A single proline, the only one in its chain, sits between a leucine and a valine where a short loop runs into a helix. It belongs to our target, a winged helix-turn-helix DNA-binding protein from Deinococcus yavapaiensis.

The target sequence, possibly one domain of the protein: MGWYSKEIVNDTLIYEQDQEVLHAIQLQGNATVAALAAHLGLPVLSVRASVNRLLVRGHIRGHKISDVRVEYHSA

The starting binder, a nanobody of 119 residues: QVQLQESGGGLVQAGGSLRLSCAASGITSSNYPMAWYRQTPGKQRERIAIIYSDGSALYVDSVKGRFTISRDDAKNTMYLQMNSLIPEDTAVYYCNLRRASGDIEFDFWGRGTQVTVSS

Co-folded model of the target and the binder:
Amino acid sequence: MGWYSKEIVNDTLIYEQDQEVLHAIQLQGNATVAALAAHLGLPVLSVRASVNRLLVRGHIRGHKISDVRVEYHSA
Amino acid sequence: QVQLQESGGGLVQAGGSLRLSCAASGITSSNYPMAWYRQTPGKQRERIAIIYSDGSALYVDSVKGRFTISRDDAKNTMYLQMNSLIPEDTAVYYCNLRRASGDIEFDFWGRGTQVTVSS
């Protein structure tokens, strides 16, 4: 019984940050991970993880701007 | 030194309203996300509202439509307008300011203000 709740709690916490990231992308129209991290006051690696989850779930799409920069926008 | 000071808590009847304030010093608070958290005994502290530097805000479902987070940049102060209060809103309310430095998140917290909603 108790072992199931760890993943549920972690998914809830991840969902809240993912909601923040998604909301920021929707308001800005386009954003890089660096711009999102600065706006949200979150570490770059944390925002990158959120962006990856949102991409996998189909909530956003990546748009390559240069060899080293990608912007993300709502799908 | 960064300090956050909450005020405006107290005892209120169900259906009533309160306005909480969080005055910041030692930092220009409008440059950072700020949030209200609340905690009841035996539970984890939960974020109920967050406001970003562009004025956009997110709320948890339990407070949407009843609570409004806002910011007065000239006063370096964040607010929480709490309407249609119910006994389940009884908690200690904390002000939070969030920033990151490199890969590390730094949070600043106020001391908290008690809100008690009686039936």

Every structure and outcome here comes from computation, not from experiment. Each trial makes replacements in the binder's loops (CDR1, CDR2 or CDR3) and is compared with the running best. At first that is the starting design, which has no reliable placement on the target.

Q: Tyr52 to Trp and Asp54 to Pro, both in CDR2: keep or toss?

A: Toss; predicted binding worsens. Tryptophan enlarges the ring and proline restricts the backbone, but neither design docks convincingly, so contacts cannot explain the loss.

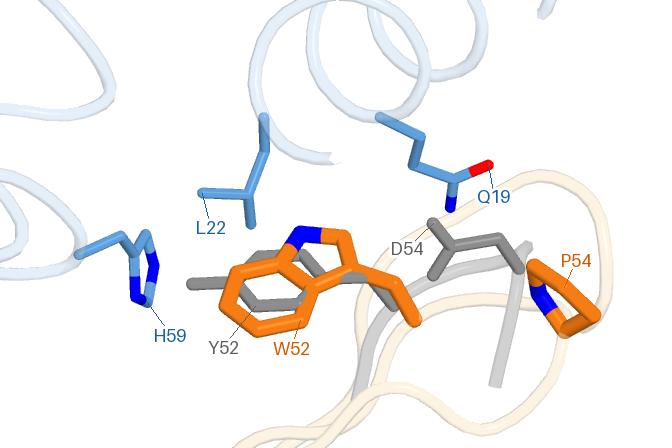
Tyr52 to Trp and Asp54 to Pro near target Gln19, Leu22 and His59, with old side chains gray, new ones orange and target residues blue. Here and below, any dashes link polar atoms that lie close in one sampled model; the text counts only contacts that most of the models share.

Q: Would Tyr52 to Val with Ser53 to Tyr make binding weaker or stronger?

A: Weaker, the prediction says. The aromatic ring effectively moves one place along CDR2, and the binder's position remains uncertain.

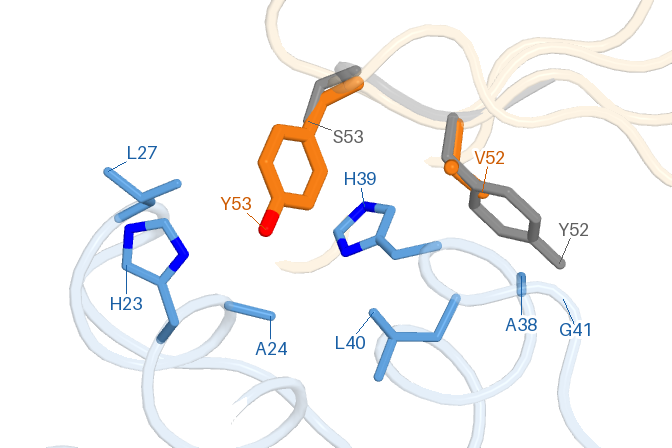
Tyr52 to Val and Ser53 to Tyr, with target His23, Leu27, His39 and Leu40.

Q: True or false: Asp54 to Asn in CDR2, with Asp103 to Val in CDR3, loosens binding.

A: True, as modelled. Two negative charges disappear, yet no dependable pose emerges to show what that does.

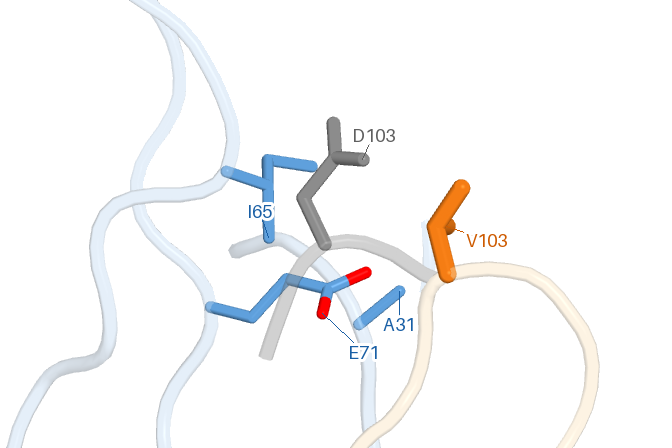
Asp103 to Val, with target Ala31, Ile65 and Glu71.

Q: Does Ser56 to Ile with Leu58 to Glu give a stronger binder than the running best?

A: No, it is predicted to be weaker. CDR2 gains a hydrophobic side chain and trades another for an acid, with no trustworthy contacts to interpret.

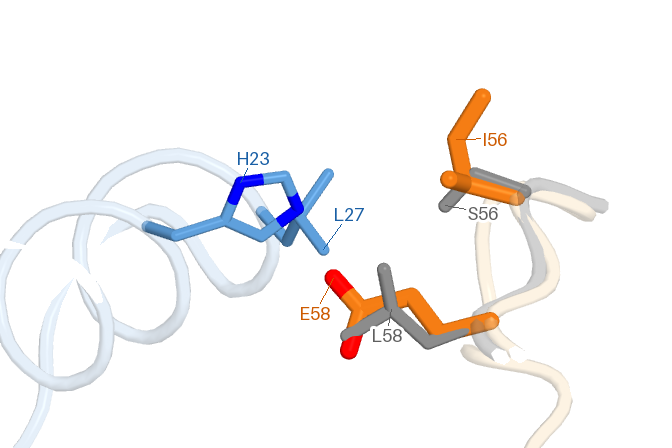
Ser56 to Ile and Leu58 to Glu, with target His23 and Leu27.

Q: Asp54 to Pro and Leu58 to Thr: keep or toss?

A: Toss; computed binding worsens. Both CDR2 positions have featured in earlier losses, but with paired replacements and an unsettled pose we cannot blame either.

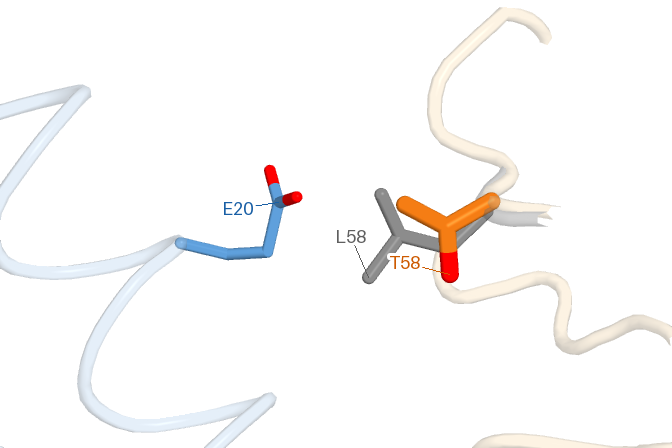
Leu58 to Thr, with target Glu20.

Q: Would Ser53 to Thr in CDR2, with Gly102 to Tyr in CDR3, weaken or strengthen binding?

A: Weaken it, by prediction. Both add bulk, and losing glycine usually costs a loop flexibility. The docking is too uncertain to say whether that matters.

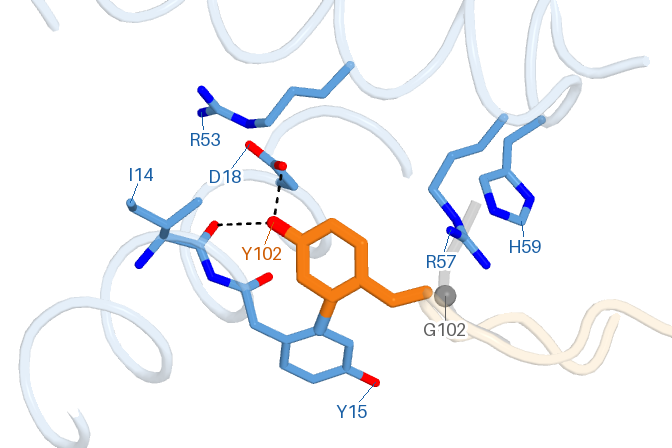
Gly102 to Tyr, with target Tyr15, Asp18, Arg53 and Arg57.

Q: True or false: with Pro33 to Ala in CDR1 and Ser56 to Tyr in CDR2, the binder holds less tightly.

A: True; it is expected to hold less tightly. Relaxing one loop and adding a ring to another still yields no clear interface.

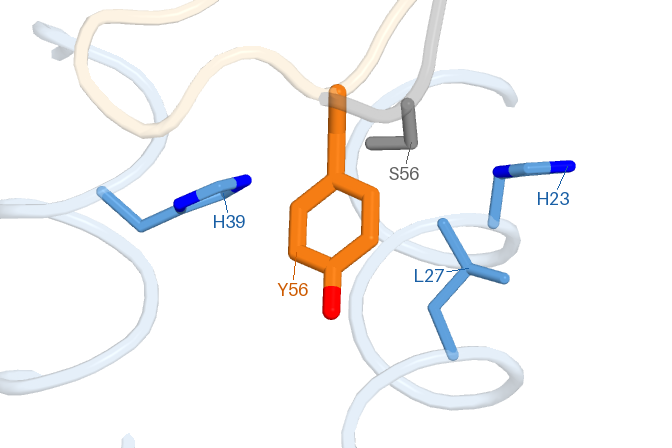
Ser56 to Tyr, with target His23, Leu27 and His39.

Q: Is the variant with Ser56 to Arg in CDR2 and Arg99 to Ser in CDR3 a stronger binder?

A: No, it is modelled as weaker. A positive charge moves between loops, leaving the net charge unchanged and the placement unresolved.

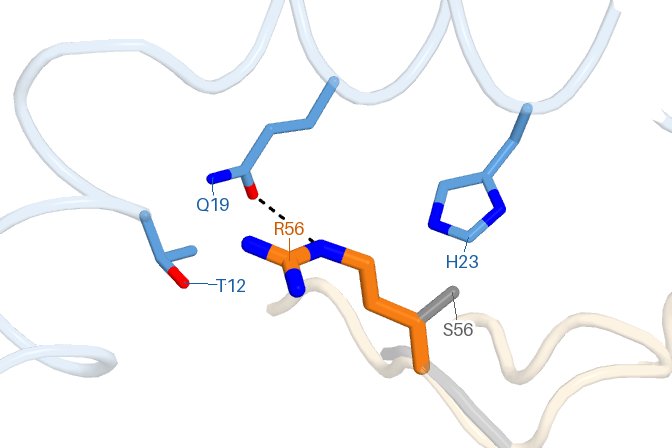
Ser56 to Arg, with target Thr12, Gln19 and His23.

Q: Asp103 to Asn and Asp107 to Asn, both in CDR3: keep or toss?

A: Keep; predicted binding improves greatly, and this becomes the running best. A credible pose now appears, in which binder Asn103 rests against target Leu45 and the backbone of binder Asn107 hydrogen-bonds to that of target Ile8.

Asparagine has nearly the shape of aspartate without the charge. Since the site includes target Glu7, Asp11, Glu16 and Glu20, reduced repulsion is a reasonable inference. Neither replacement can take the credit alone, however, and shedding charge is no general recipe: Asp54 to Asn with Asp103 to Val sheds just as much and loses.

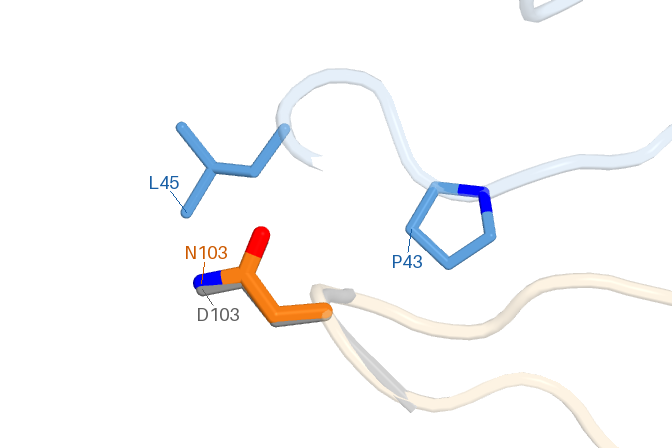
Asp103 to Asn, with target Pro43 and Leu45.

Q: Would Tyr52 to Trp with Ser56 to Thr, in CDR2, bind more weakly or more strongly than this running best?

A: Far more weakly, the prediction says. Binder Tyr52 hydrogen-bonds to target Glu20 and lies against Glu20, His39 and Leu40. Tryptophan keeps those neighbours but loses the hydrogen bond. The pose shifts, and binder Pro33 comes away from target Leu40. Binder Ser56 only grazes target Leu27 and His39, and threonine only His39, so the loss of tyrosine's hydroxyl and fit seems the likelier cause.

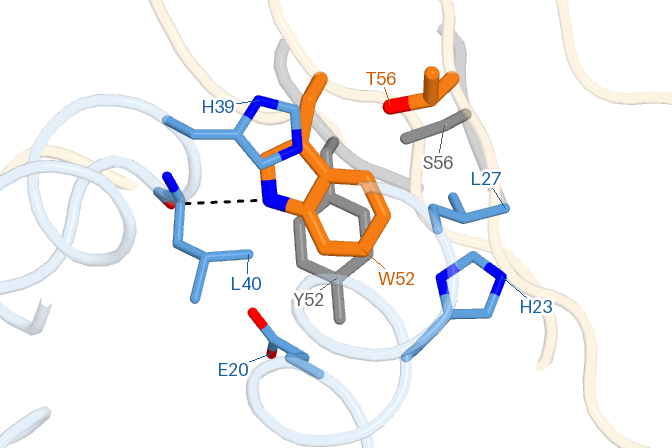
Tyr52 to Trp and Ser56 to Thr, with target Glu20, Leu27, His39 and Leu40.

Q: True or false: Arg98 to Tyr with Ala100 to Ile, in CDR3, loosens binding.

A: True, and the computed loss is large. Binder Arg98 forms a salt bridge with target Glu20, hydrogen-bonds to target Thr12 and the Leu40 backbone, and leans on Leu42. Binder Ala100 nestles against target Leu42 and Pro43. The variant has no reliable pose. Tyrosine cannot supply arginine's charge, and isoleucine may crowd a spot that suits a methyl group; either could be responsible.

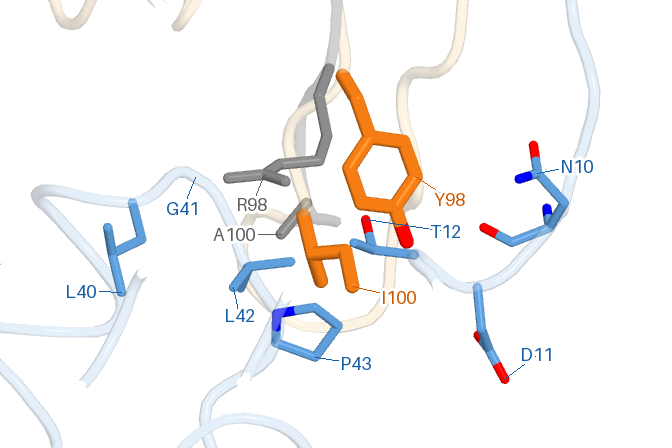
Arg98 to Tyr and Ala100 to Ile, overlaid on the earlier pose with target Thr12, Leu40, Leu42 and Pro43.

Q: Does Ala100 to Asp with Gly102 to Asn, in CDR3, make a stronger binder?

A: No, a much weaker one by prediction, and the docking becomes uncertain. Binder Gly102 merely brushes target Pro43, whereas Ala100 sits against both Leu42 and Pro43. An aspartate there would probably have to give up water beside nonpolar side chains that offer its charge nothing in return.

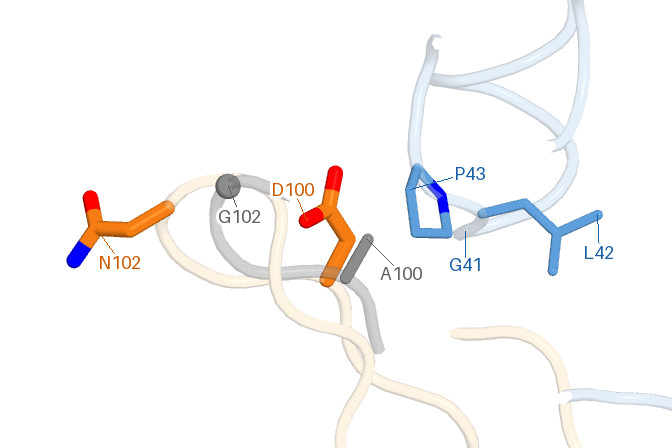
Ala100 to Asp and Gly102 to Asn, overlaid on the earlier pose with target Gly41, Leu42 and Pro43.

Q: Gly102 to Asn and Phe106 to Val, in CDR3: keep or toss?

A: Keep; modelled binding improves, and both replacements join the running best. Binder position 102 loses its faint contact with target Pro43 and gains no steady partner. Binder Phe106 lies against target Glu7, while valine only just reaches Ile8. These thinner contacts do not explain the gain. Still, Asn102 is tolerated here, which points to Asp100 as the likelier trouble in the previous trial.

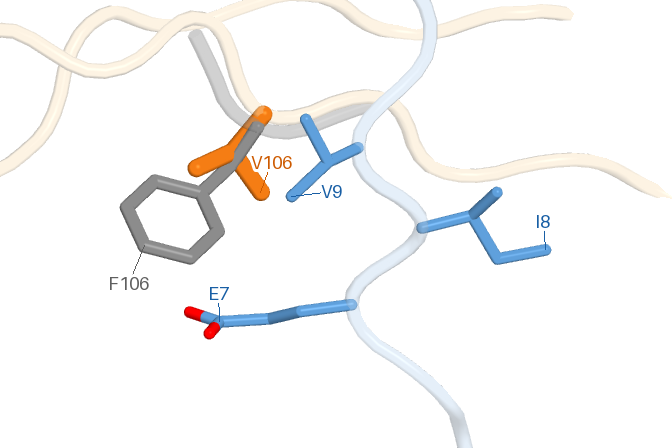
Phe106 to Val, with target Glu7, Ile8 and Val9.

Q: Would Tyr52 to Leu with Ser56 to His, in CDR2, make binding weaker or stronger?

A: Much weaker, as computed, with no dependable pose left. Leucine has neither the hydroxyl that bonds to target Glu20 nor the flat ring that meets His39 and Leu40. Histidine may also be awkward where serine skims target Leu27 and His39. Tryptophan, valine and leucine at binder position 52 all appear in losing variants, suggesting that ring and hydroxyl matter together.

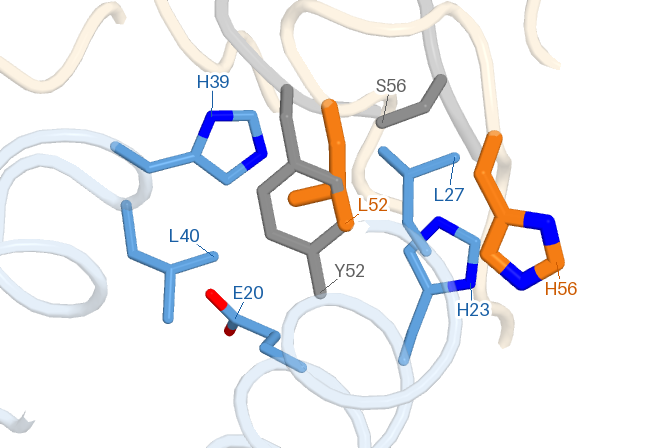
Tyr52 to Leu and Ser56 to His, with target Glu20, Leu27, His39 and Leu40.

Q: True or false: Ser53 to Ile with Asp54 to Tyr, in CDR2, binds less tightly than the running best.

A: True, according to the prediction. Binder Asp54 sits against target His39, which tyrosine hardly reaches. Binder Ser53 has no stable contact, and isoleucine gains only glancing ones with target Ala38 and His39. A short acidic side chain may suit that histidine better than added bulk does.

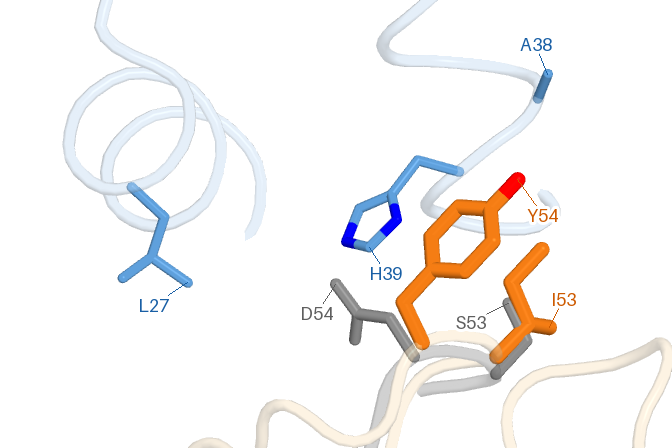
Ser53 to Ile and Asp54 to Tyr, with target Leu27, Ala38 and His39.

Q: Is the variant with Ala100 to Trp and Phe108 to Tyr, in CDR3, a stronger binder?

A: No, it is predicted to be far weaker, and it cannot be placed with confidence. Binder Phe108 has no lasting target contact, so suspicion falls on tryptophan, probably too large for alanine's place against target Leu42 and Pro43.

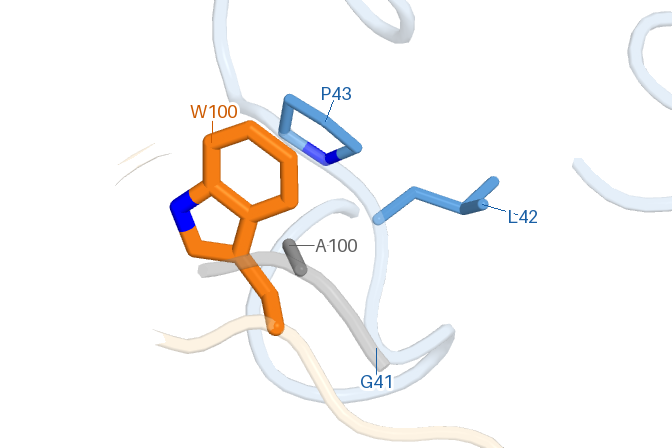
Ala100 to Trp, with target Gly41, Leu42 and Pro43.

The best design overall carries Gly102 to Asn, Asp103 to Asn, Phe106 to Val and Asp107 to Asn. It is predicted to bind far better than the start, though confidence in its interface is only moderate.

Its sequence: QVQLQESGGGLVQAGGSLRLSCAASGITSSNYPMAWYRQTPGKQRERIAIIYSDGSALYVDSVKGRFTISRDDAKNTMYLQMNSLIPEDTAVYYCNLRRASNNIEVNFWGRGTQVTVSS

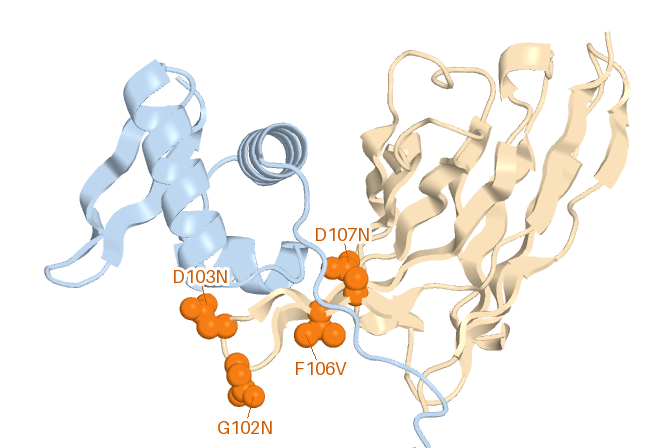
The final complex, with the target pale blue, the binder pale orange and the side chains that differ from the start as orange spheres.

So what does this target want? The predictions favor meeting target Glu20 with a hydroxyl-bearing ring at binder position 52 and positive charges from binder Arg98 and framework Arg47. Around them, binder Leu58 lies against target Glu20 and His23, binder Asp54 against target His39, and binder Pro33 against target Leu40 and Gly41. Beside target Leu42 and the lone Pro43, they favor a small nonpolar residue, binder Ala100.

Further along CDR3 they favor neutral amides: binder Asn103 hydrogen-bonds to the backbone of target Val44, and Asn107 now to that of target Asn10. An acid can stay where it has a partner, as binder Glu105 has in target Thr12.

Because every replacement comes paired with another, advice on single positions is inference. With that caution, the predictions argue against replacing binder Tyr52 or Arg98, putting bulk or charge at 100, crowding 53 and 54, or keeping aspartates at both 103 and 107.